# A nanobody against a PPOX class F420-dependent oxidoreductase, one mutation at a time

The target is a PPOX class F420-dependent oxidoreductase from an Actinomycetota bacterium, and the binder is a nanobody. Residues are numbered sequentially along each chain.

Target sequence: MKHIDEPGAVAAIENARCISLTTFKKDRTAVSTPIWFNILDGKIVVTTEAEAWKTKRIANNPQVQFATCSLRGKVTGPTFHATARVLPATELPRVMAAKKRRYFTARLIQLMPSKRDQVAIEITPVR

Starting nanobody: QVQLVESGGGLVQPGRSLRLSCAASGWSIFGESVAWYRQAPGKQRELVASINGFGVTTYADSVKGRFTISRDNGKNTVYLQMNSLKPEDTAVYYCNVDDGDYWGQGTQVTVSS

In silico complex, binder last:
Amino acid sequence: MKHIDEPGAVAAIENARCISLTTFKKDRTAVSTPIWFNILDGKIVVTTEAEAWKTKRIANNPQVQFATCSLRGKVTGPTFHATARVLPATELPRVMAAKKRRYFTARLIQLMPSKRDQVAIEITPVR
Amino acid sequence: QVQLVESGGGLVQPGRSLRLSCAASGWSIFGESVAWYRQAPGKQRELVASINGFGVTTYADSVKGRFTISRDNGKNTVYLQMNSLKPEDTAVYYCNVDDGDYWGQGTQVTVSS
Repeated sequence: MKHIDEPGAVAAIENARCISLTTFKKDRTAVSTPIWFNILDGKIVVTTEAEAWKTKRIANNPQVQFATCSLRGKVTGPTFHATARVLPATELPRVMAAKKRRYFTARLIQLMPSKRDQVAIEITPVR
Repeated sequence: QVQLVESGGGLVQPGRSLRLSCAASGWSIFGESVAWYRQAPGKQRELVASINGFGVTTYADSVKGRFTISRDNGKNTVYLQMNSLKPEDTAVYYCNVDDGDYWGQGTQVTVSS
């Protein structure tokens, strides 16, 4: 487990396209899924659906891990320990705007289903 | 209530096609890996195909080029298109969201003359 304060760690994360976000089931089994992210105010933020499996896992256990990864989910860097917090709905537009700016030209943005509520999730590395 | 429901199985002749569906309810498959597994009588359950939240797919060697997994997040559904079916594809097919806790009841596929 690497500390986010190590030299170059933030820059390596900023240069990556996606992260493998590891969330945990009630029995502590790990589930890793690749996801788009931004860094806002020194913290990683992601968006997903309010009713997604990963959102439910985070609601039950906010301890998470992340690492940079390929689109297949193959980890390409150190794993960081973190906590996840579902942000208030008022934060969602800012996070969505940052996501669109970062990923629009690469055609890597998945379109959001128009019928399902989105949430922003803040991921704070553990010191 | 969280459920996964498989459908689309049946009895078909070799060389024919079937399309399986896995409809999720209760929770959303968005951003999750979803997989199709199969189990023939007397054998262990084996992975057939998976698709991650970015749409990247993985296939067992025995089905590559014949089967295609796809997802429709708006319908909360994952599909398995099975072409050029062979007798060895005979099995009960299950879908699973990537945590192993949520399985459907399965749908029988039988490929026989």

Every structure and every outcome here is computed by a model, not measured at the bench, so "stronger" and "weaker" are always predictions.

1. Q: Pick the right word for the Ile29Trp variant's binding: stronger or weaker?

A: Weaker, and by a large margin in the prediction. Ile29 sits in the binder's first loop (CDR1) and only grazes the target's Trp53. The new tryptophan rests fully against Trp53, but binder Tyr102, in the third loop (CDR3), loses its own contact with that same residue. A likely reason is size: the bulky ring may crowd out neighbors that already share Trp53. The starting design remains the incumbent.

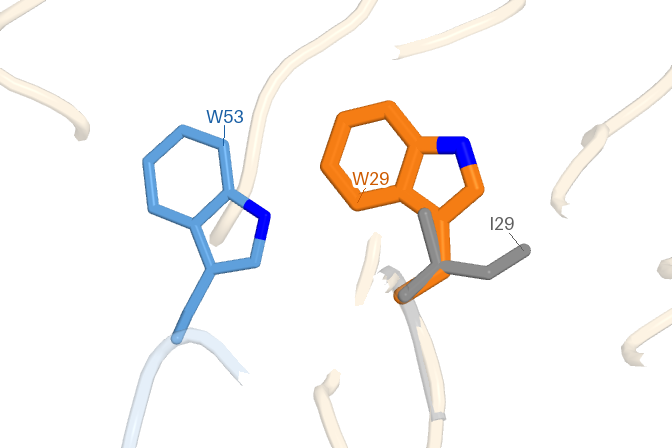
Ile29Trp, with the old side chain in gray, the new one in orange and the target's Trp53 in blue. Each close-up shows one of several predicted models, with close polar atoms joined by dashes; the text goes by what most predictions agree on, which may be fewer bonds.

2. Q: Quick question: does Ile29Val make the binder bind the target better?

A: No, it is predicted to bind worse. This mutation trims the same CDR1 side chain, and Val29 has no steady contact with the target. Nearby, Ser28 loses a backbone-to-backbone hydrogen bond with Trp53, Phe30 loses touch with Thr48, and Glu32 no longer hydrogen-bonds to the backbone of Lys54. Valine is only slightly smaller than isoleucine, so the loop may depend on isoleucine's bulk to hold its shape. The starting design stays the incumbent.

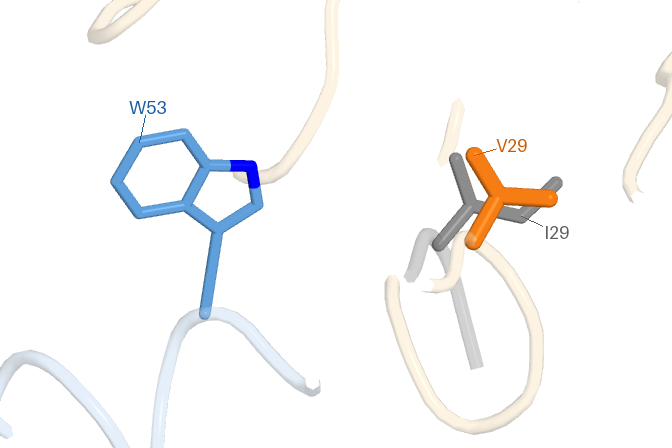
Ile29Val beside the target's Trp53.

3. Q: I would be grateful to learn whether the Phe30Tyr variant is expected to keep, gain or lose binding to the target.

A: It is likely to gain binding. Residue 30 is also in CDR1, where the phenylalanine lies against the target's Thr48 and Glu49. Tyrosine keeps both contacts, reaches Met112 and Ser114 as well, and forms a hydrogen bond to the backbone of Met112. The plausible reading is that tyrosine preserves the aromatic surface while its hydroxyl adds a polar partner. Phe30Tyr is carried forward, and the design containing it is the new incumbent.

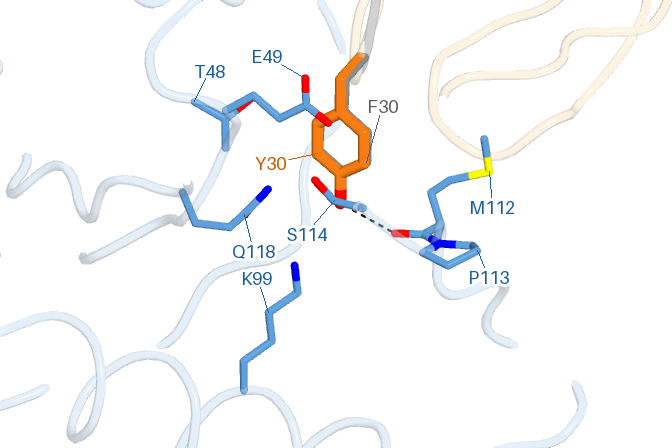
Phe30Tyr near the target's Thr48, Glu49, Met112 and Ser114.

4. Q: If it isn't too much trouble, could you let me know whether Tyr30Ser is likely to hurt the interaction with the target?

A: Yes, it likely hurts it. Serine still touches the target's Glu49 and hydrogen-bonds to it, but the contacts with Thr48, Met112 and Ser114 disappear, along with the hydrogen bond to Met112's backbone. One small polar group probably can't replace the broad surface of an aromatic ring. Tyr30 stays in the incumbent.

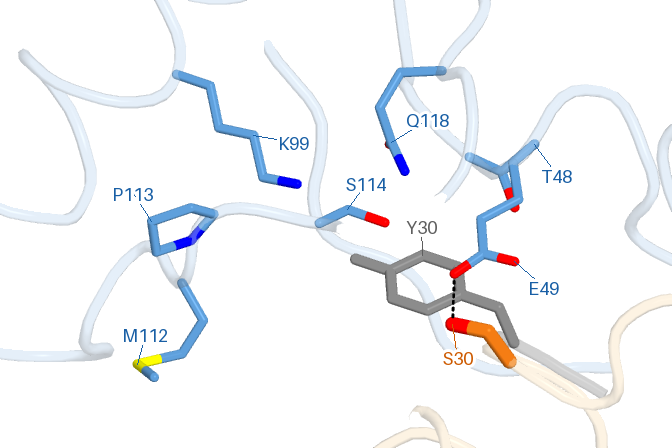
Tyr30Ser near the target's Thr48, Glu49, Met112 and Ser114.

5. Q: What happens to binding if we go with Asp98Trp?

A: Binding gets much weaker, according to the prediction. Asp98 is in CDR3, where it forms a salt bridge with the target's Arg57, touches Lys25 and Trp53, and hydrogen-bonds to Lys25 through its backbone. Tryptophan covers Val31, Trp53 and Arg57, but the salt bridge and the backbone bond are both gone. Losing a negative charge between two positively charged target residues is the likely cost, and added aromatic surface doesn't appear to repay it. The incumbent keeps Asp98.

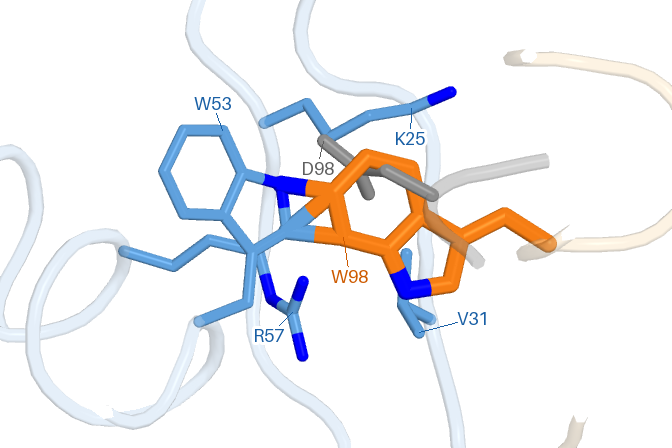
Asp98Trp near the target's Lys25, Val31, Trp53 and Arg57.

6. Q: Is binding better after Phe54Arg, or not?

A: Not. It's far worse in the prediction. Phe54, in the second loop (CDR2), nestles among the target's Cys18, Pro34, Ile35, Trp36 and Leu71. With arginine there, the model can't settle on a reliable placement for the complex, so there are no new contacts to interpret. A long, charged side chain is presumably a poor match for such greasy surroundings. The incumbent is unchanged.

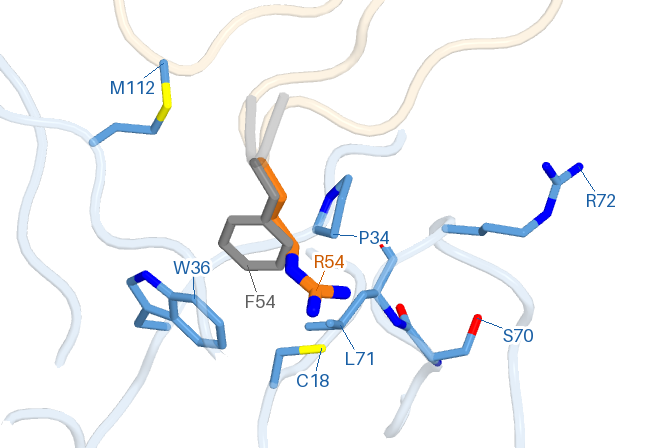
Phe54Arg laid onto the earlier design's pose, near the target's Cys18, Pro34, Trp36 and Leu71.

7. Q: Pick the right word for the Trp27Leu variant's binding: stronger or weaker?

A: Neither; the two are predicted to be about equal. Trp27, in CDR1, lies against the target's Trp53 and Lys56, and leucine touches the same pair. Leucine is smaller but still water-shy, which may be enough at this spot. With no predicted gain, the incumbent keeps Trp27.

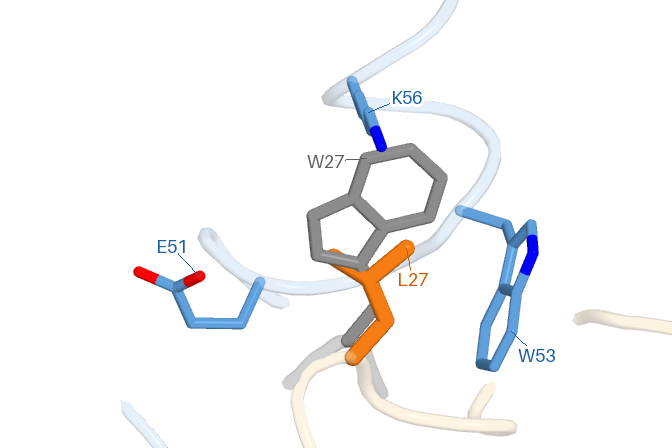
Trp27Leu near the target's Glu51, Trp53 and Lys56.

8. Q: Quick question: does Val97Glu make the binder bind the target better?

A: No, it is predicted to bind worse. Val97 is a CDR3 residue resting on the target's Trp53. Glutamate keeps that contact and adds salt bridges with Lys25 and Arg57, which looks like a bargain on paper. However, binder Asp101 loses its own salt bridge with Lys25. The new charge may therefore be competing with acids already in place more than adding to them. The incumbent keeps Val97.

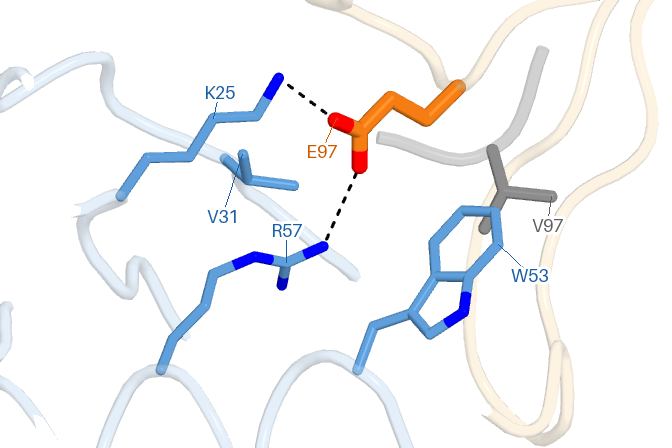
Val97Glu near the target's Lys25, Val31, Trp53 and Arg57.

9. Q: I would be grateful to learn whether the Phe54Trp variant is expected to keep, gain or lose binding to the target.

A: It is likely to lose binding, and by a lot. This is the CDR2 phenylalanine again, surrounded by Cys18, Pro34, Ile35, Trp36 and Leu71 of the target. Tryptophan is aromatic too, yet the model again finds no trustworthy placement. Size is the natural suspect, since the larger ring system may not fit where phenylalanine does. Phe54 stays.

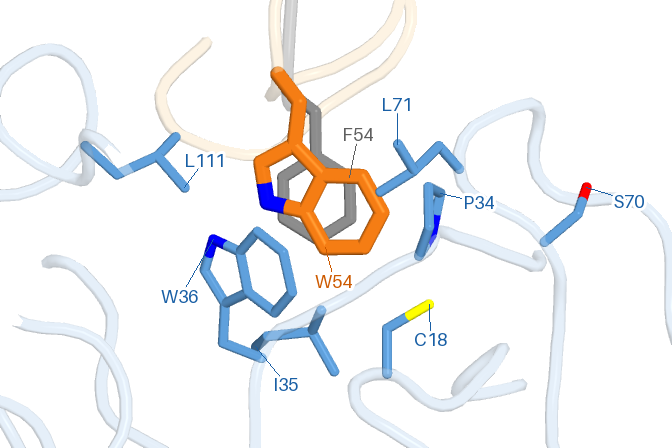
Phe54Trp near the target's Cys18, Pro34, Ile35, Trp36 and Leu71.

10. Q: If it isn't too much trouble, could you let me know whether Glu32Ser is likely to hurt the interaction with the target?

A: No, it should actually help. That is surprising from the contacts alone. Glu32, in CDR1, touches the target's Trp53, hydrogen-bonds to the backbone of Lys54 and forms salt bridges with Lys54 and Arg57, while Ser32 merely grazes Trp53. The listed contacts don't explain the gain. One possibility is that burying glutamate's charge costs more than its salt bridges return. Glu32Ser is carried forward, so the incumbent now has Phe30Tyr + Glu32Ser.

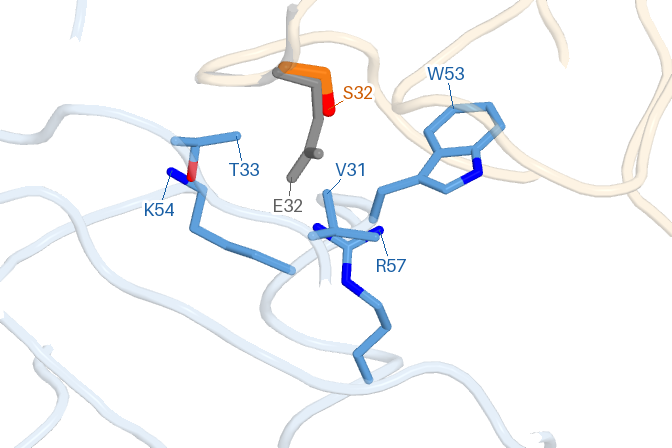
Glu32Ser near the target's Trp53, Lys54 and Arg57.

11. Q: What happens to binding if we go with Gly100Pro?

A: Binding gets much weaker in the prediction. Gly100 is in CDR3 and makes only slight contact with the target's Lys25, as does the proline. The differences are next door: Asp98 loses its contacts with Trp53 and Arg57, and Asp99 loses its backbone hydrogen bond to Lys25, although Tyr102 now meets Trp53. Glycine is flexible and proline is rigid, so the loop probably can't hold the same shape. Gly100 stays in the incumbent.

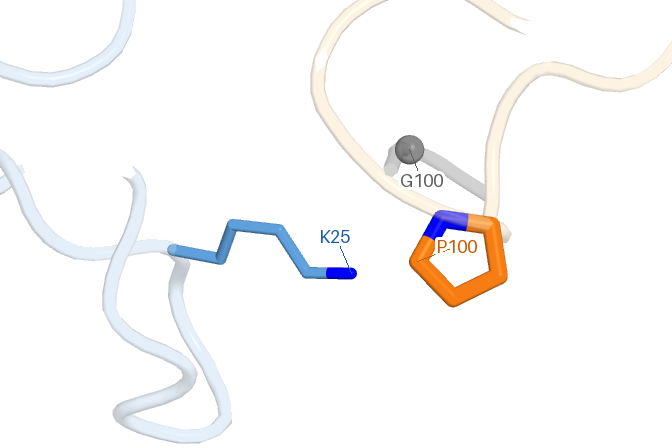
Gly100Pro near the target's Lys25.

12. Q: Is binding better after Trp27Tyr, or not?

A: Not. It's predicted to be worse. Tyrosine at this CDR1 position still touches the target's Trp53 and Lys56, just as tryptophan does, but Asp98 in CDR3 loses contact with Trp53. Leucine was tolerated here, so an aromatic ring doesn't seem essential. Tyrosine's polar hydroxyl may be what suits the spot less well. The incumbent keeps Trp27.

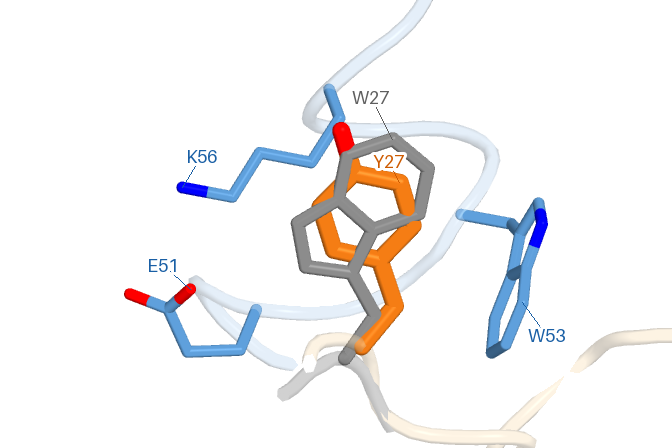
Trp27Tyr near the target's Glu51, Trp53 and Lys56.

13. Q: Pick the right word for the Phe54Val variant's binding: stronger or weaker?

A: Weaker, with a large predicted drop. Valine in CDR2 still touches the target's Pro34, Ile35, Trp36 and Leu71, but not Cys18. In CDR3, Asp99 loses its backbone hydrogen bond to Lys25 and Asp98 loses touch with Arg57, while Ile29 and Tyr102 gain contact with Trp53. Valine is greasy but small, so it probably fills the site poorly. Phe54 remains in the incumbent.

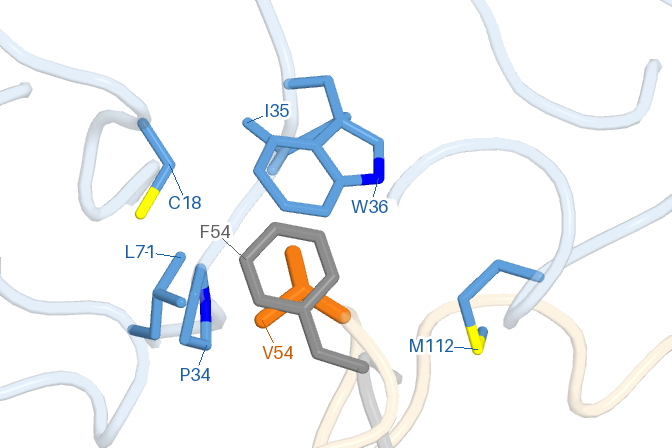
Phe54Val near the target's Cys18, Pro34, Ile35, Trp36 and Leu71.

14. Q: Quick question: does Gly31Ala make the binder bind the target better?

A: No, it is predicted to bind far worse. Gly31, in CDR1, hydrogen-bonds to the target's Lys54 through its backbone, and alanine keeps that bond. Elsewhere, Ser28 loses its backbone pairing with Trp53 and Asp98 loses contact with the same residue. Even one extra methyl group may be too much for this tight stretch, though the contacts only hint at why the drop is so large. The incumbent keeps Gly31.

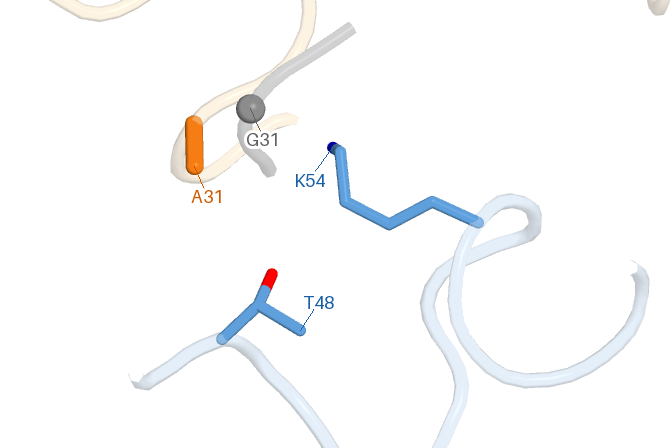
Gly31Ala near the target's Thr48 and Lys54.

15. Q: I would be grateful to learn whether the Ser32Asp variant is expected to keep, gain or lose binding to the target.

A: It is likely to lose binding, and heavily. Aspartate restores a negative charge at this CDR1 position, rests on the target's Trp53 and forms a salt bridge with Arg57. Meanwhile, Ser28 loses its backbone bond with Trp53, and Asp98 loses its packing against Arg57. As with Glu32, an acid here makes attractive contacts without a predicted benefit, perhaps because the charge is costly to bury. Ser32 stays.

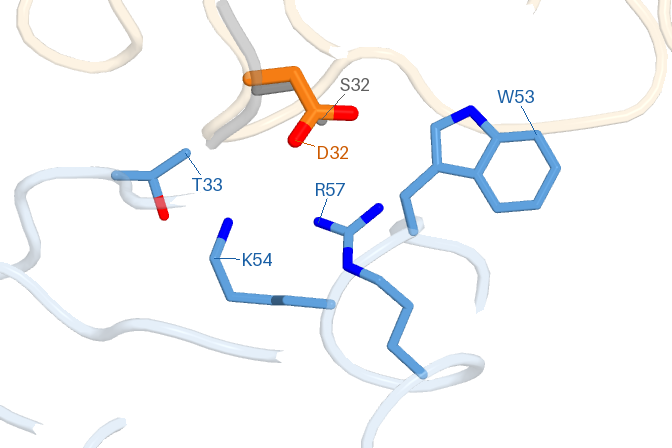
Ser32Asp near the target's Trp53, Lys54 and Arg57.

16. Q: If it isn't too much trouble, could you let me know whether Tyr30Asn is likely to hurt the interaction with the target?

A: Yes, it likely hurts it a great deal. In the current incumbent, Tyr30 lies against the target's Thr48 and Glu49. Asparagine keeps Glu49, adding a hydrogen bond to it, but loses Thr48. Farther away, Asn73's backbone hydrogen bond to Arg116 and Asp98's contact with Trp53 also vanish. As with serine, a polar group seems a poor trade for the aromatic ring. The incumbent keeps Tyr30.

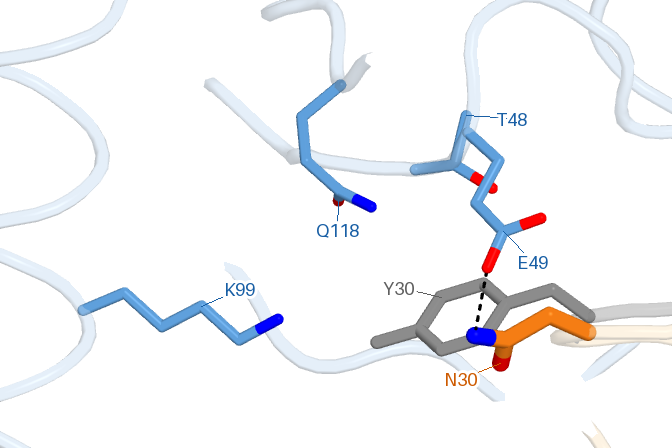
Tyr30Asn near the target's Thr48 and Glu49.

17. Q: What happens to binding if we go with Gly100Glu?

A: Nothing really; it's predicted to be roughly unchanged. Glutamate at this CDR3 position touches the target's Lys25 and Trp53 and forms a salt bridge with Arg57. In exchange, Asp98 loses contact with Trp53 and Asp101 loses its salt bridge with Lys25, though Asp101 also escapes a nearby like charge, the target's Asp27. Gains and losses plausibly cancel. The incumbent stands.

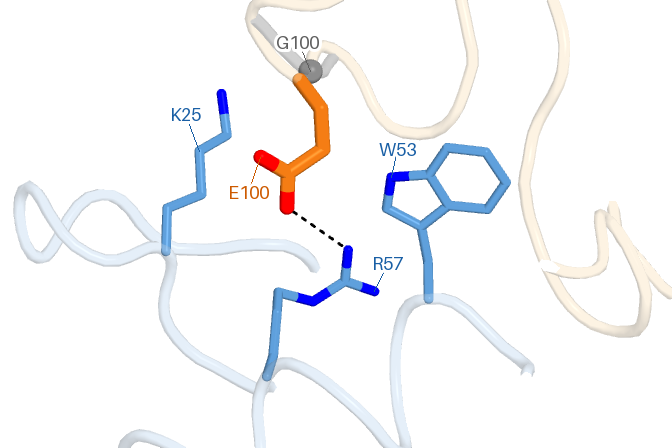
Gly100Glu near the target's Lys25, Trp53 and Arg57.

18. Q: Is binding better after Ser28Arg, or not?

A: Not. It's predicted to be worse. Ser28, in CDR1, hydrogen-bonds to the target's Glu49 and pairs through its backbone with Glu51 and Trp53. Arginine keeps the backbone pairing and forms a salt bridge with Glu49, but it also comes close to Arg116, another positive charge. Asn73 loses its backbone hydrogen bond to Arg116, and Asp98 loses contact with Trp53. Repulsion between the two arginines is a reasonable explanation. Ser28 stays.

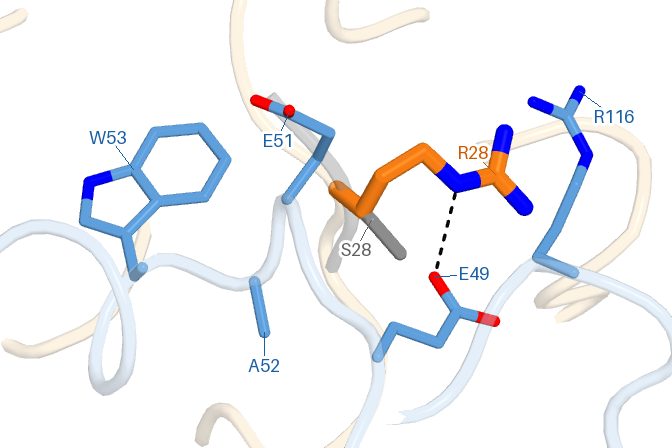
Ser28Arg near the target's Glu49, Glu51, Trp53 and Arg116.

The best design overall is therefore the starting nanobody with Phe30Tyr + Glu32Ser, and its binding is predicted to be far stronger than the starting design's.

Final nanobody: QVQLVESGGGLVQPGRSLRLSCAASGWSIYGSSVAWYRQAPGKQRELVASINGFGVTTYADSVKGRFTISRDNGKNTVYLQMNSLKPEDTAVYYCNVDDGDYWGQGTQVTVSS

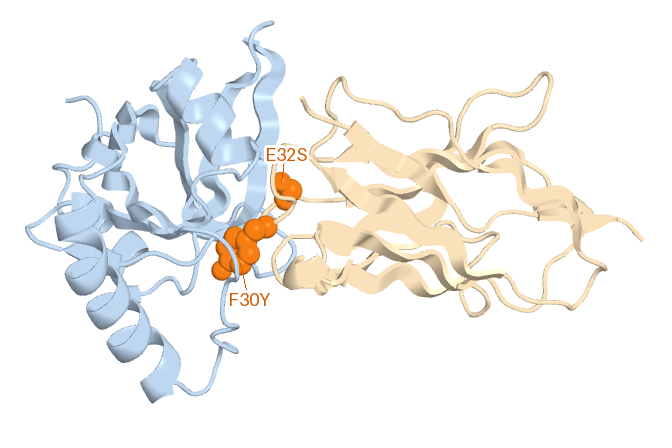
The whole final complex, with the target in pale blue, the binder in pale orange, and the side chains of Phe30Tyr and Glu32Ser as orange spheres.

What does this target want from a binder? The predictions favor a phenylalanine at position 54, set among Cys18, Pro34, Ile35, Trp36 and Leu71. Arginine, tryptophan and valine all fall far short there, so both greasiness and size seem to matter. Position 30 favors an aromatic side chain against Thr48 and Glu49, with tyrosine ahead of phenylalanine, and small polar replacements are best avoided.

Around Trp53, restraint pays. Position 27 accepts tryptophan or leucine but not tyrosine, position 29 favors isoleucine over both a larger and a smaller side chain, and position 31 favors glycine. At position 32, a small neutral serine is preferred to either acid, despite the salt bridges those acids form.

In CDR3, Asp98 looks valuable beside Lys25 and Arg57, though only tryptophan was tried in its place. More acid nearby isn't automatically better: glutamate is predicted to hurt at position 97 and to change little at position 100, where proline is the one to avoid. At position 28, serine is favored over arginine, which brings a positive charge close to Arg116. The broader lesson is to judge a new contact by what its neighbors lose, because several mutations here gain a salt bridge or a hydrogen bond and are still predicted to bind worse.